The site on this target, a DsrE family protein from Hyphomicrobiales, poses a mixed chemical problem. Its helices expose leucine, alanine and glycine among charged side chains, and a neighboring loop sets an aspartate among hydrophobic residues. A binder must cover the nonpolar surface without leaving buried charges unpaired.

Target sequence: MRRLVGVLAIGLTWLATIGFAHAQDARYGKVKVVYHLNGDGAPDAKGYMQAMRNIRNHIDAVGKGNADVKVVMHGDGLGILKVAKTNLGLQGEVADLKSTHKVQFVVCKNTLTQRKIDPDKDLFDVVGEDVVPSGVAELSYLQTKGYTYIKP

Starting design, a two-helix minibinder of 63 residues: QKKKRKKLRKKFLKRKKRLQDDFQENLKKQPKSDGEIIKKVYKAFKQVLKDMRKKYLKKLKKQ

The predicted pose of the binder on its target:
Amino acid sequence: MRRLVGVLAIGLTWLATIGFAHAQDARYGKVKVVYHLNGDGAPDAKGYMQAMRNIRNHIDAVGKGNADVKVVMHGDGLGILKVAKTNLGLQGEVADLKSTHKVQFVVCKNTLTQRKIDPDKDLFDVVGEDVVPSGVAELSYLQTKGYTYIKP
Amino acid sequence: QKKKRKKLRKKFLKRKKRLQDDFQENLKKQPKSDGEIIKKVYKAFKQVLKDMRKKYLKKLKKQ
């Protein structure tokens, strides 16, 4: 929703920028997206930071009220939440995406079991509702519900 | 009813404490992080707590 403001002579410049913003919003519409994280974020968590930046850019481009975004983590991808416990920058990025951008971070139970990960101790901000039986099954399921798939 | 609300409160307080502990411990380990990074992270942390509290209160009303 955009409000038209400005009635000054400089309003032509403002009207052009308002028009561009409206065209940008209309281009993408409302979207449902699932991001697939299964990598280790190498080197030094930079891959995780890049993935978080890509997700933020996506949501900003479509508008925060226009994007339903989930991040499904399995295998090495659970590392993003392990690293976020002790990496201040990554913790902040994950926290911001969860709160301001309403992103859901989805955890694979099979990976927790296979790797003997205790989500309460080892992962940043995981509650029971975040855990699904299988990460890959969840990816398949979400796509049947209209979520487009992106591997960042 | 009373049992369900007690369970909700326990879950809320547990999650809140873990978030606070993780954030505080991270701050202690960052000797001289950029002040702008710390401000951003603190803002994100406060928003998570705010959202979490809103969800908790909404669940209590459903009991």

All structures and changes in binding described here are computed, not measured. Each variant is compared with the template, the best design up to that point. Substitutions are always in the binder.

## Variant 1: positions 15 and 51

Checked in silico, lysine in place of Arg15 with leucine in place of Asp51 looks like a large downgrade. Arg15, in helix 1, forms a salt bridge with target Asp125 and packs against Val127; lysine holds neither. In helix 2, Leu51 trades a salt bridge with target Lys102 for packing on Lys98. The pose shifts, and binder Leu19 loses its hold on the target loop.

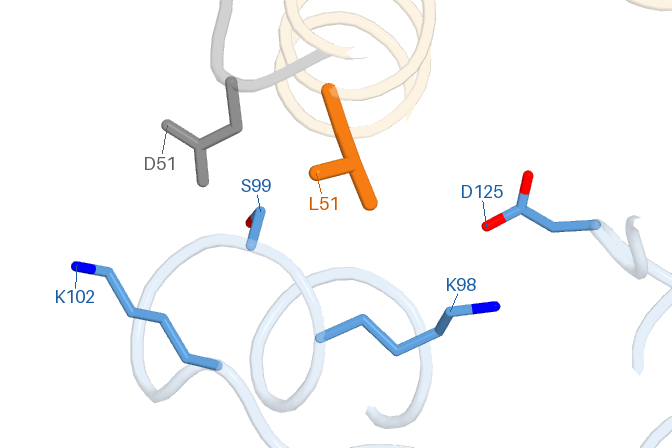
Leucine in place of Asp51 near Lys98 and Lys102, with the old side chain gray, the new one orange and target residues blue. These views use one predicted model apiece and draw its polar contacts as dashes; the discussion ignores those that don't recur across predictions.

## Variant 2: positions 26 and 59

With lysine in place of Asn26 and phenylalanine in place of Lys59, predicted affinity declines sharply. Asn26, in helix 1, hydrogen-bonds to the backbone of target Lys85 and packs against Thr86 and Leu88, whereas Lys59 only grazes target Glu129. No reliable pose emerges, but these roles make position 26 the likelier cause.

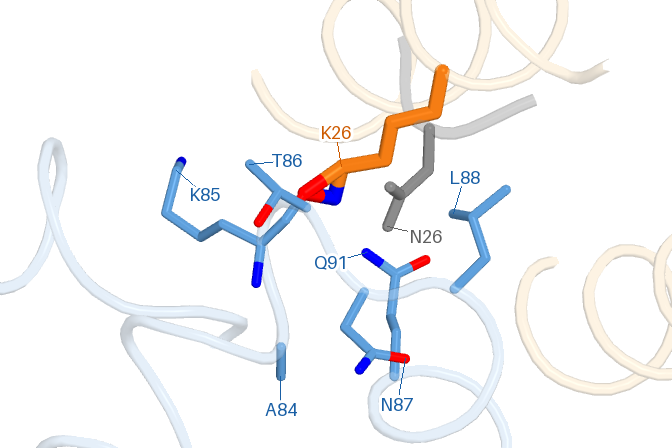
Lysine in place of Asn26 beside target Lys85, Thr86 and Leu88.

## Variant 3: positions 26 and 44

Leucine in place of both Asn26 and Ala44 is predicted to make a much poorer binder. Leu26 touches more of the target, but its side chain cannot hydrogen-bond. Leu44, in helix 2, keeps target Asp96 and exchanges Ala95 for Gly92. Binder residues 22, 23 and 47 lose packing, suggesting that the added bulk disturbs the fit.

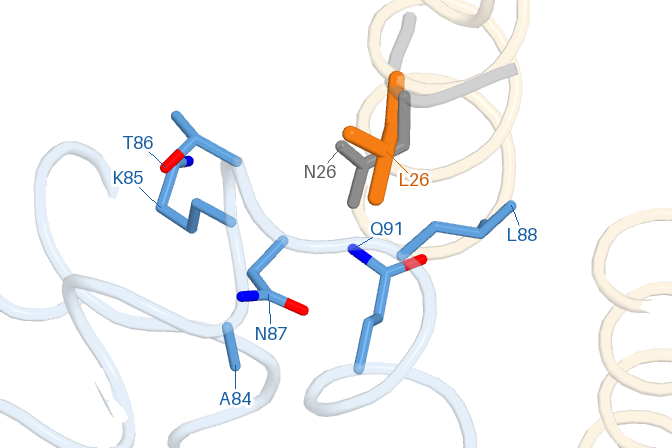
Leucine in place of Asn26 near target Thr86, Asn87, Leu88 and Gln91.

## Variant 4: positions 15 and 19

Tryptophan in place of Arg15 with asparagine in place of Leu19 looks like a major downgrade in silico. The complex cannot be modelled with confidence. Tryptophan has no charge to pair with target Asp125, and polar asparagine is probably a poor substitute for the leucine that lies against target Phe124 and Asp125.

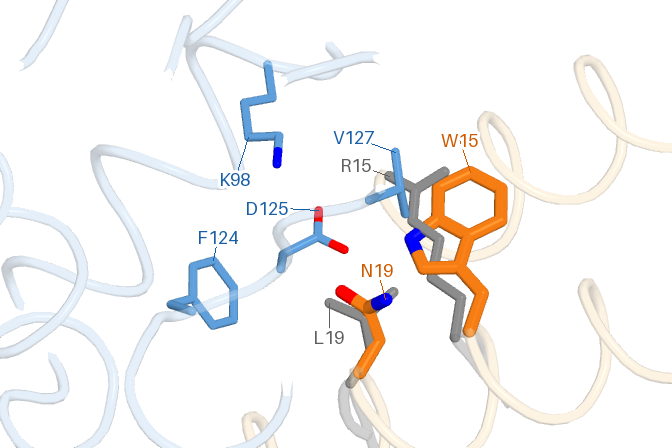
Tryptophan in place of Arg15 and asparagine in place of Leu19, laid onto the template's pose near target Phe124, Asp125 and Val127.

## Variant 5: positions 22 and 48

With valine in place of Asp22 and alanine in place of Val48, computed affinity declines. Val22, in helix 1, keeps the packing on target Phe124 and touches Lys85, but forfeits the salt bridge to it. Ala48, in helix 2, scarcely reaches target Ala95 and Ser99, which valine covers. Either loss could account for the decline.

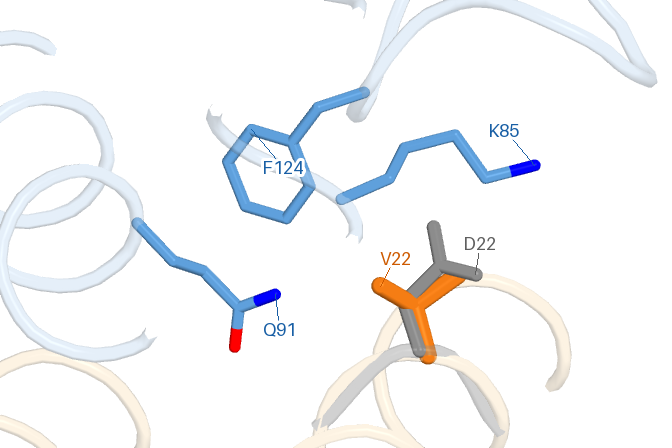
Valine in place of Asp22 beside target Lys85 and Phe124.

## Variant 6: positions 15 and 18

Threonine in place of Arg15 with phenylalanine in place of Arg18 gives a far poorer predicted binder, with no dependable pose. In the template, Arg18 pairs with target Asp120 and hydrogen-bonds to the Val126 backbone. Removing both arginines presumably leaves this acidic patch short of partners.

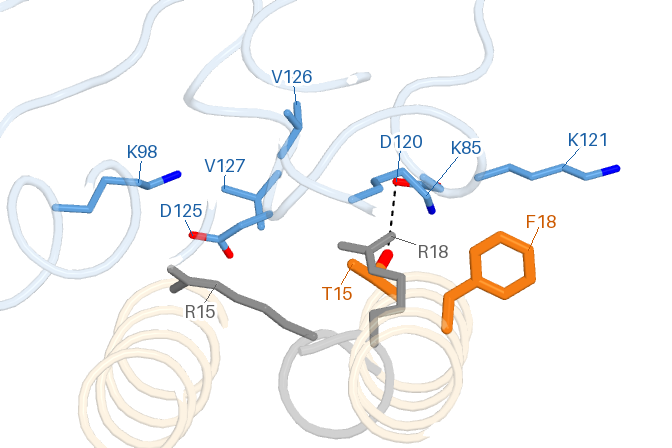
Threonine in place of Arg15 and phenylalanine in place of Arg18 near target Asp120, Asp125 and Val126.

## Variant 7: positions 48 and 51

Checked in silico, leucine in place of Val48 with serine in place of Asp51 looks like an upgrade. Leu48 covers target Ala95 and Ser99, as valine does, while Ser51 gives up the Lys102 salt bridge and rests on Ser99. Binder Ala44 gains target Gly92, and binder Gln47 moves from Ser99 to Thr100. Helix 2 may sit more snugly, though neither substitution can be credited alone. Both enter the template.

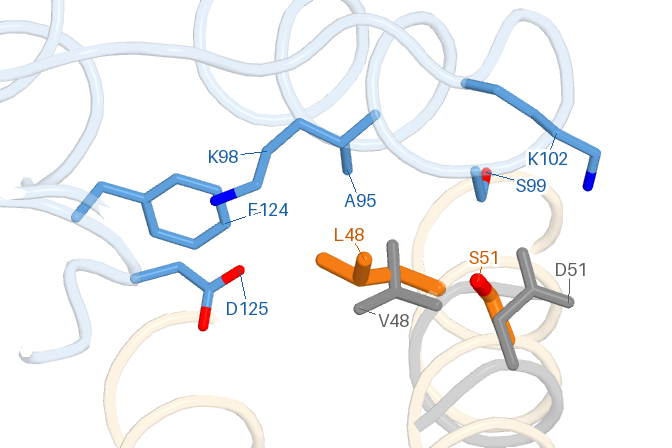
Leucine in place of Val48 and serine in place of Asp51 near target Ala95, Ser99 and Lys102.

## Variant 8: positions 15 and 19

With asparagine in place of Arg15 and methionine in place of Leu19, predicted affinity falls below the new template's. Met19 preserves the packing on target Phe124 and Asp125. The short, neutral Asn15 loses the Asp125 salt bridge and only brushes Val127, making it the more probable cause.

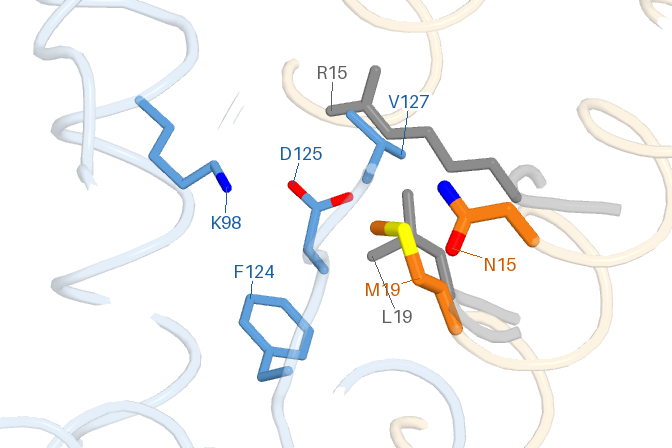
Asparagine in place of Arg15 and methionine in place of Leu19 near target Phe124, Asp125 and Val127.

## Variant 9: positions 41 and 48

Isoleucine in place of Val41 with methionine in place of Leu48 is expected to make a poorer binder. Ile41, in helix 2, keeps target Leu88 and Gly92, and Met48 extends to Lys98, Phe124 and Asp125. However, binder Ala44 and Gln47 lose their recent gains, and binder Asn26 loses a hydrogen bond to the target Ala84 backbone. Larger side chains may gain contacts at their neighbors' expense.

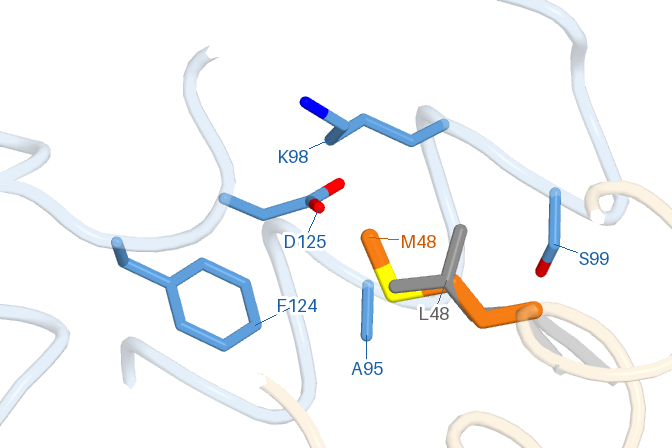
Methionine in place of Leu48 among target Ala95, Lys98, Ser99, Phe124 and Asp125.

## Variant 10: positions 23 and 41

Isoleucine in place of Phe23 with phenylalanine in place of Val41 looks like a severe downgrade in silico. Both original residues pack against target Leu88. Ile23 leaves it and just grazes Gln91, while Phe41 keeps it but trades Gly92 for Gln91. A ring may be too large to sit over that glycine.

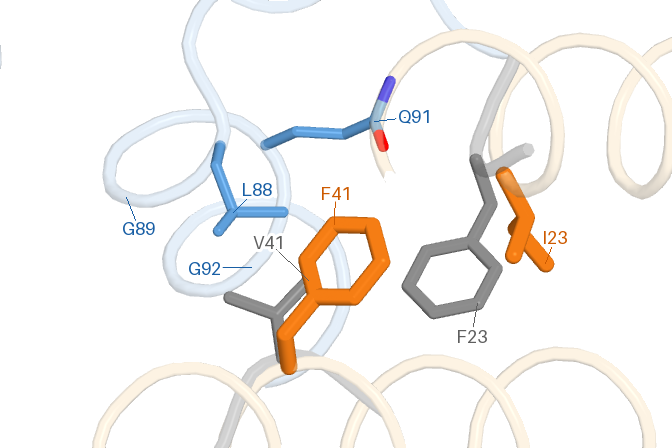
Isoleucine in place of Phe23 and phenylalanine in place of Val41 around target Leu88, Gln91 and Gly92.

## Variant 11: positions 15 and 19

With glutamine in place of Arg15 and glutamate in place of Leu19, computed affinity drops steeply. No trustworthy pose is found. The pair removes a positive charge and adds a negative one where the template meets target Asp125, so repulsion is a plausible explanation.

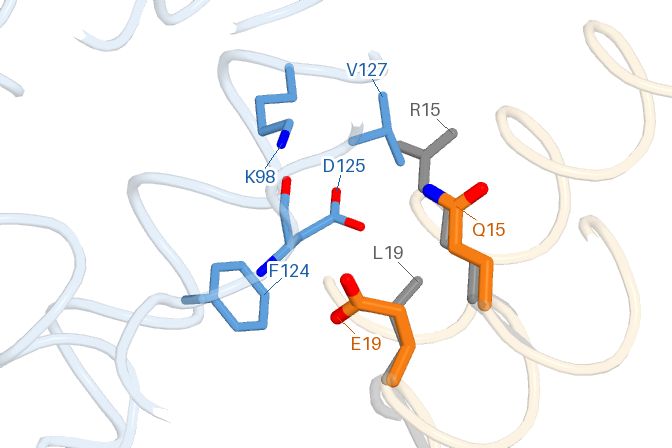
Glutamine in place of Arg15 and glutamate in place of Leu19, laid onto the template's pose near target Phe124 and Asp125.

## Variant 12: positions 29 and 36

Glutamine in place of Lys29 with aspartate in place of Glu36 gives an equivalent predicted binder. Neither position touches the target steadily before or after, which probably explains the tolerance. Binder Asn26 gains a hydrogen bond to the target Leu88 backbone without evident benefit, and the template stands.

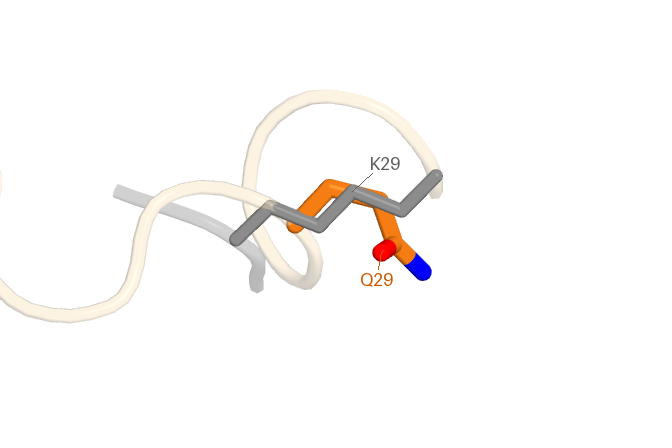
Glutamine in place of Lys29, with no target residue close enough to be drawn.

## Variant 13: positions 15 and 59

Checked in silico, lysine in place of Arg15 with proline in place of Lys59 looks like a large downgrade. Lys15 hydrogen-bonds to the target Val126 backbone but loses Asp125 and Val127, and binder Arg18 loses its salt bridge to target Asp120. Charge alone apparently does not reproduce arginine's contacts, although proline may also disrupt the end of helix 2.

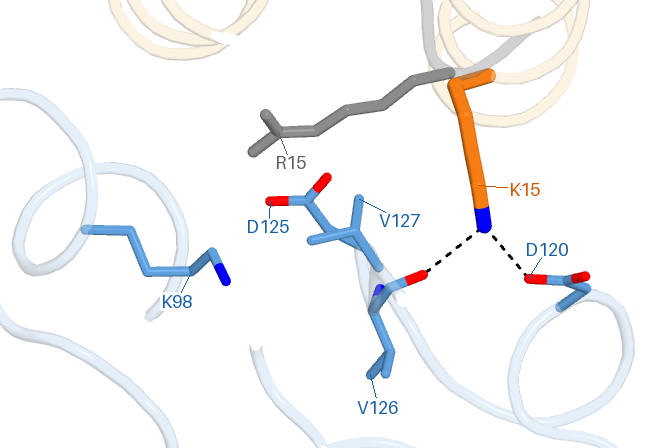
Lysine in place of Arg15 near target Asp125, Val126 and Val127.

## Variant 14: positions 30 and 37

With asparagine in place of Gln30 and leucine in place of Ile37, predicted affinity improves. Asn30, in the binder's loop, exchanges packing on target Leu88 for a hydrogen bond to the Thr86 backbone. Leu37, in helix 2, packs against Leu88, which isoleucine hardly reaches. Binder Lys40 gains a salt bridge with target Glu93, and binder Leu27 settles on Leu88 as Phe23 leaves it. Polar and nonpolar groups both seem better matched, and both substitutions join the template.

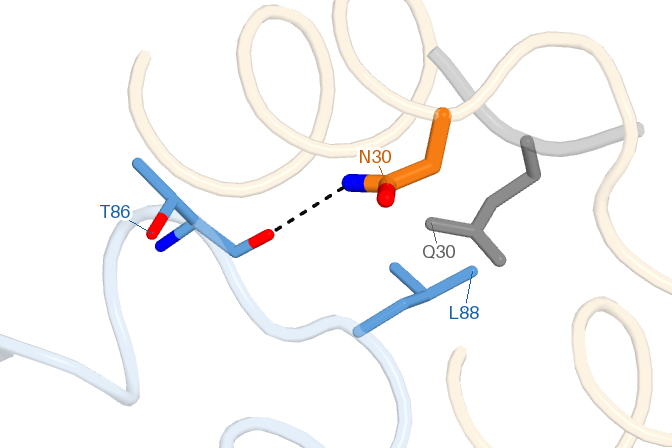
Asparagine in place of Gln30 beside target Thr86 and Leu88.

## Variant 15: positions 11 and 22

Leucine in place of Lys11 with glutamate in place of Asp22 is predicted to bind about as well as the template. Position 11 loses only a marginal contact with target Glu129. Glu22 keeps the target Lys85 salt bridge and Phe124 packing, suggesting that either acid serves. Neither substitution is kept.

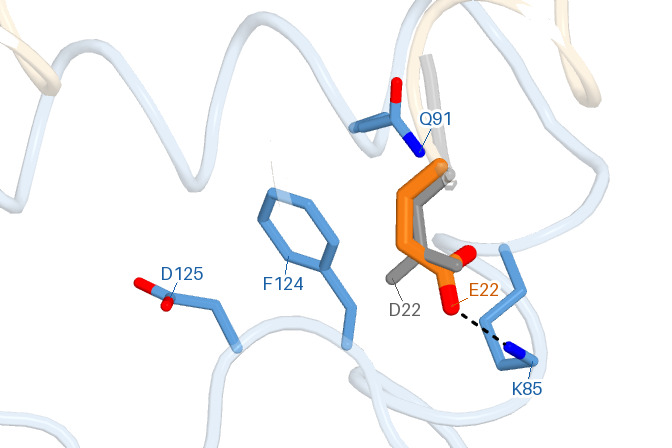
Glutamate in place of Asp22 beside target Lys85 and Phe124.

## Variant 16: positions 19 and 61

Isoleucine in place of Leu19 with alanine in place of Lys61 looks like a wash in silico. Ile19 retains target Asp125 but loses Phe124, which binder Leu48 picks up, perhaps in compensation. Position 61 has no stable contact in either form. The template is unchanged.

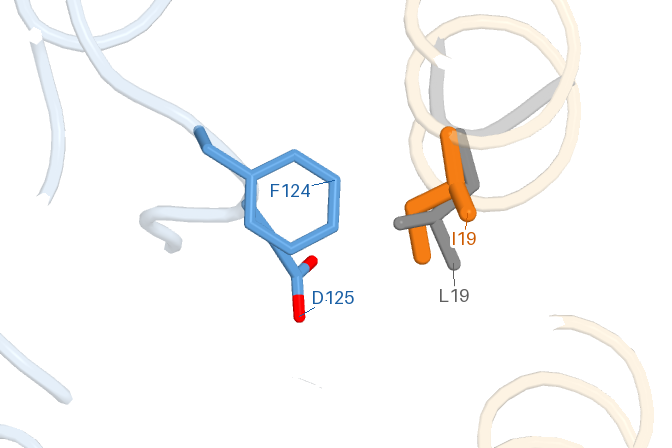
Isoleucine in place of Leu19 beside target Phe124 and Asp125.

## What the target wants from a binder

The best design is variant 14, which carries Asn30, Leu37, Leu48 and Ser51 and is predicted to bind better than the starting design, with a confidently modelled interface.

Final sequence: QKKKRKKLRKKFLKRKKRLQDDFQENLKKNPKSDGELIKKVYKAFKQLLKSMRKKYLKKLKKQ

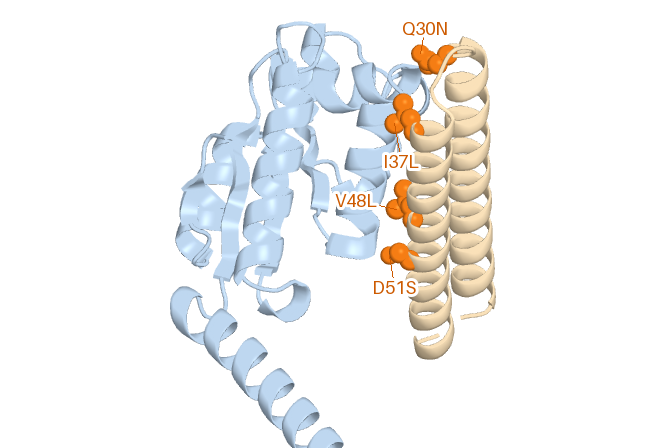
The final complex, with the target pale blue, the binder pale orange and side chains that differ from the start as orange spheres.

Because substitutions come in pairs, preferences at single positions are inferences. Along helix 1, the predictions favor arginines at 15 and 18 facing target Asp125 and Asp120, leucine or isoleucine at 19 against the target loop, and an acid at 22 for target Lys85. Asparagines at 26 and 30 supply hydrogen bonds to the target backbone.

On the nonpolar surface, the predictions favor moderate size: Leu27, Leu37 and Val41 around target Leu88, a small Ala44 over target Gly92 and Ala95, and Leu48 with Ser51 near target Ser99. Binder Lys40 adds a salt bridge to target Glu93.

The predictions argue against replacing Arg15, even with lysine, or Asn26, and against polar residues at 19, extra bulk at 41 or 44, and alanine or methionine at 48. Additional contacts do not by themselves improve predicted binding when they cost neighboring residues their fit.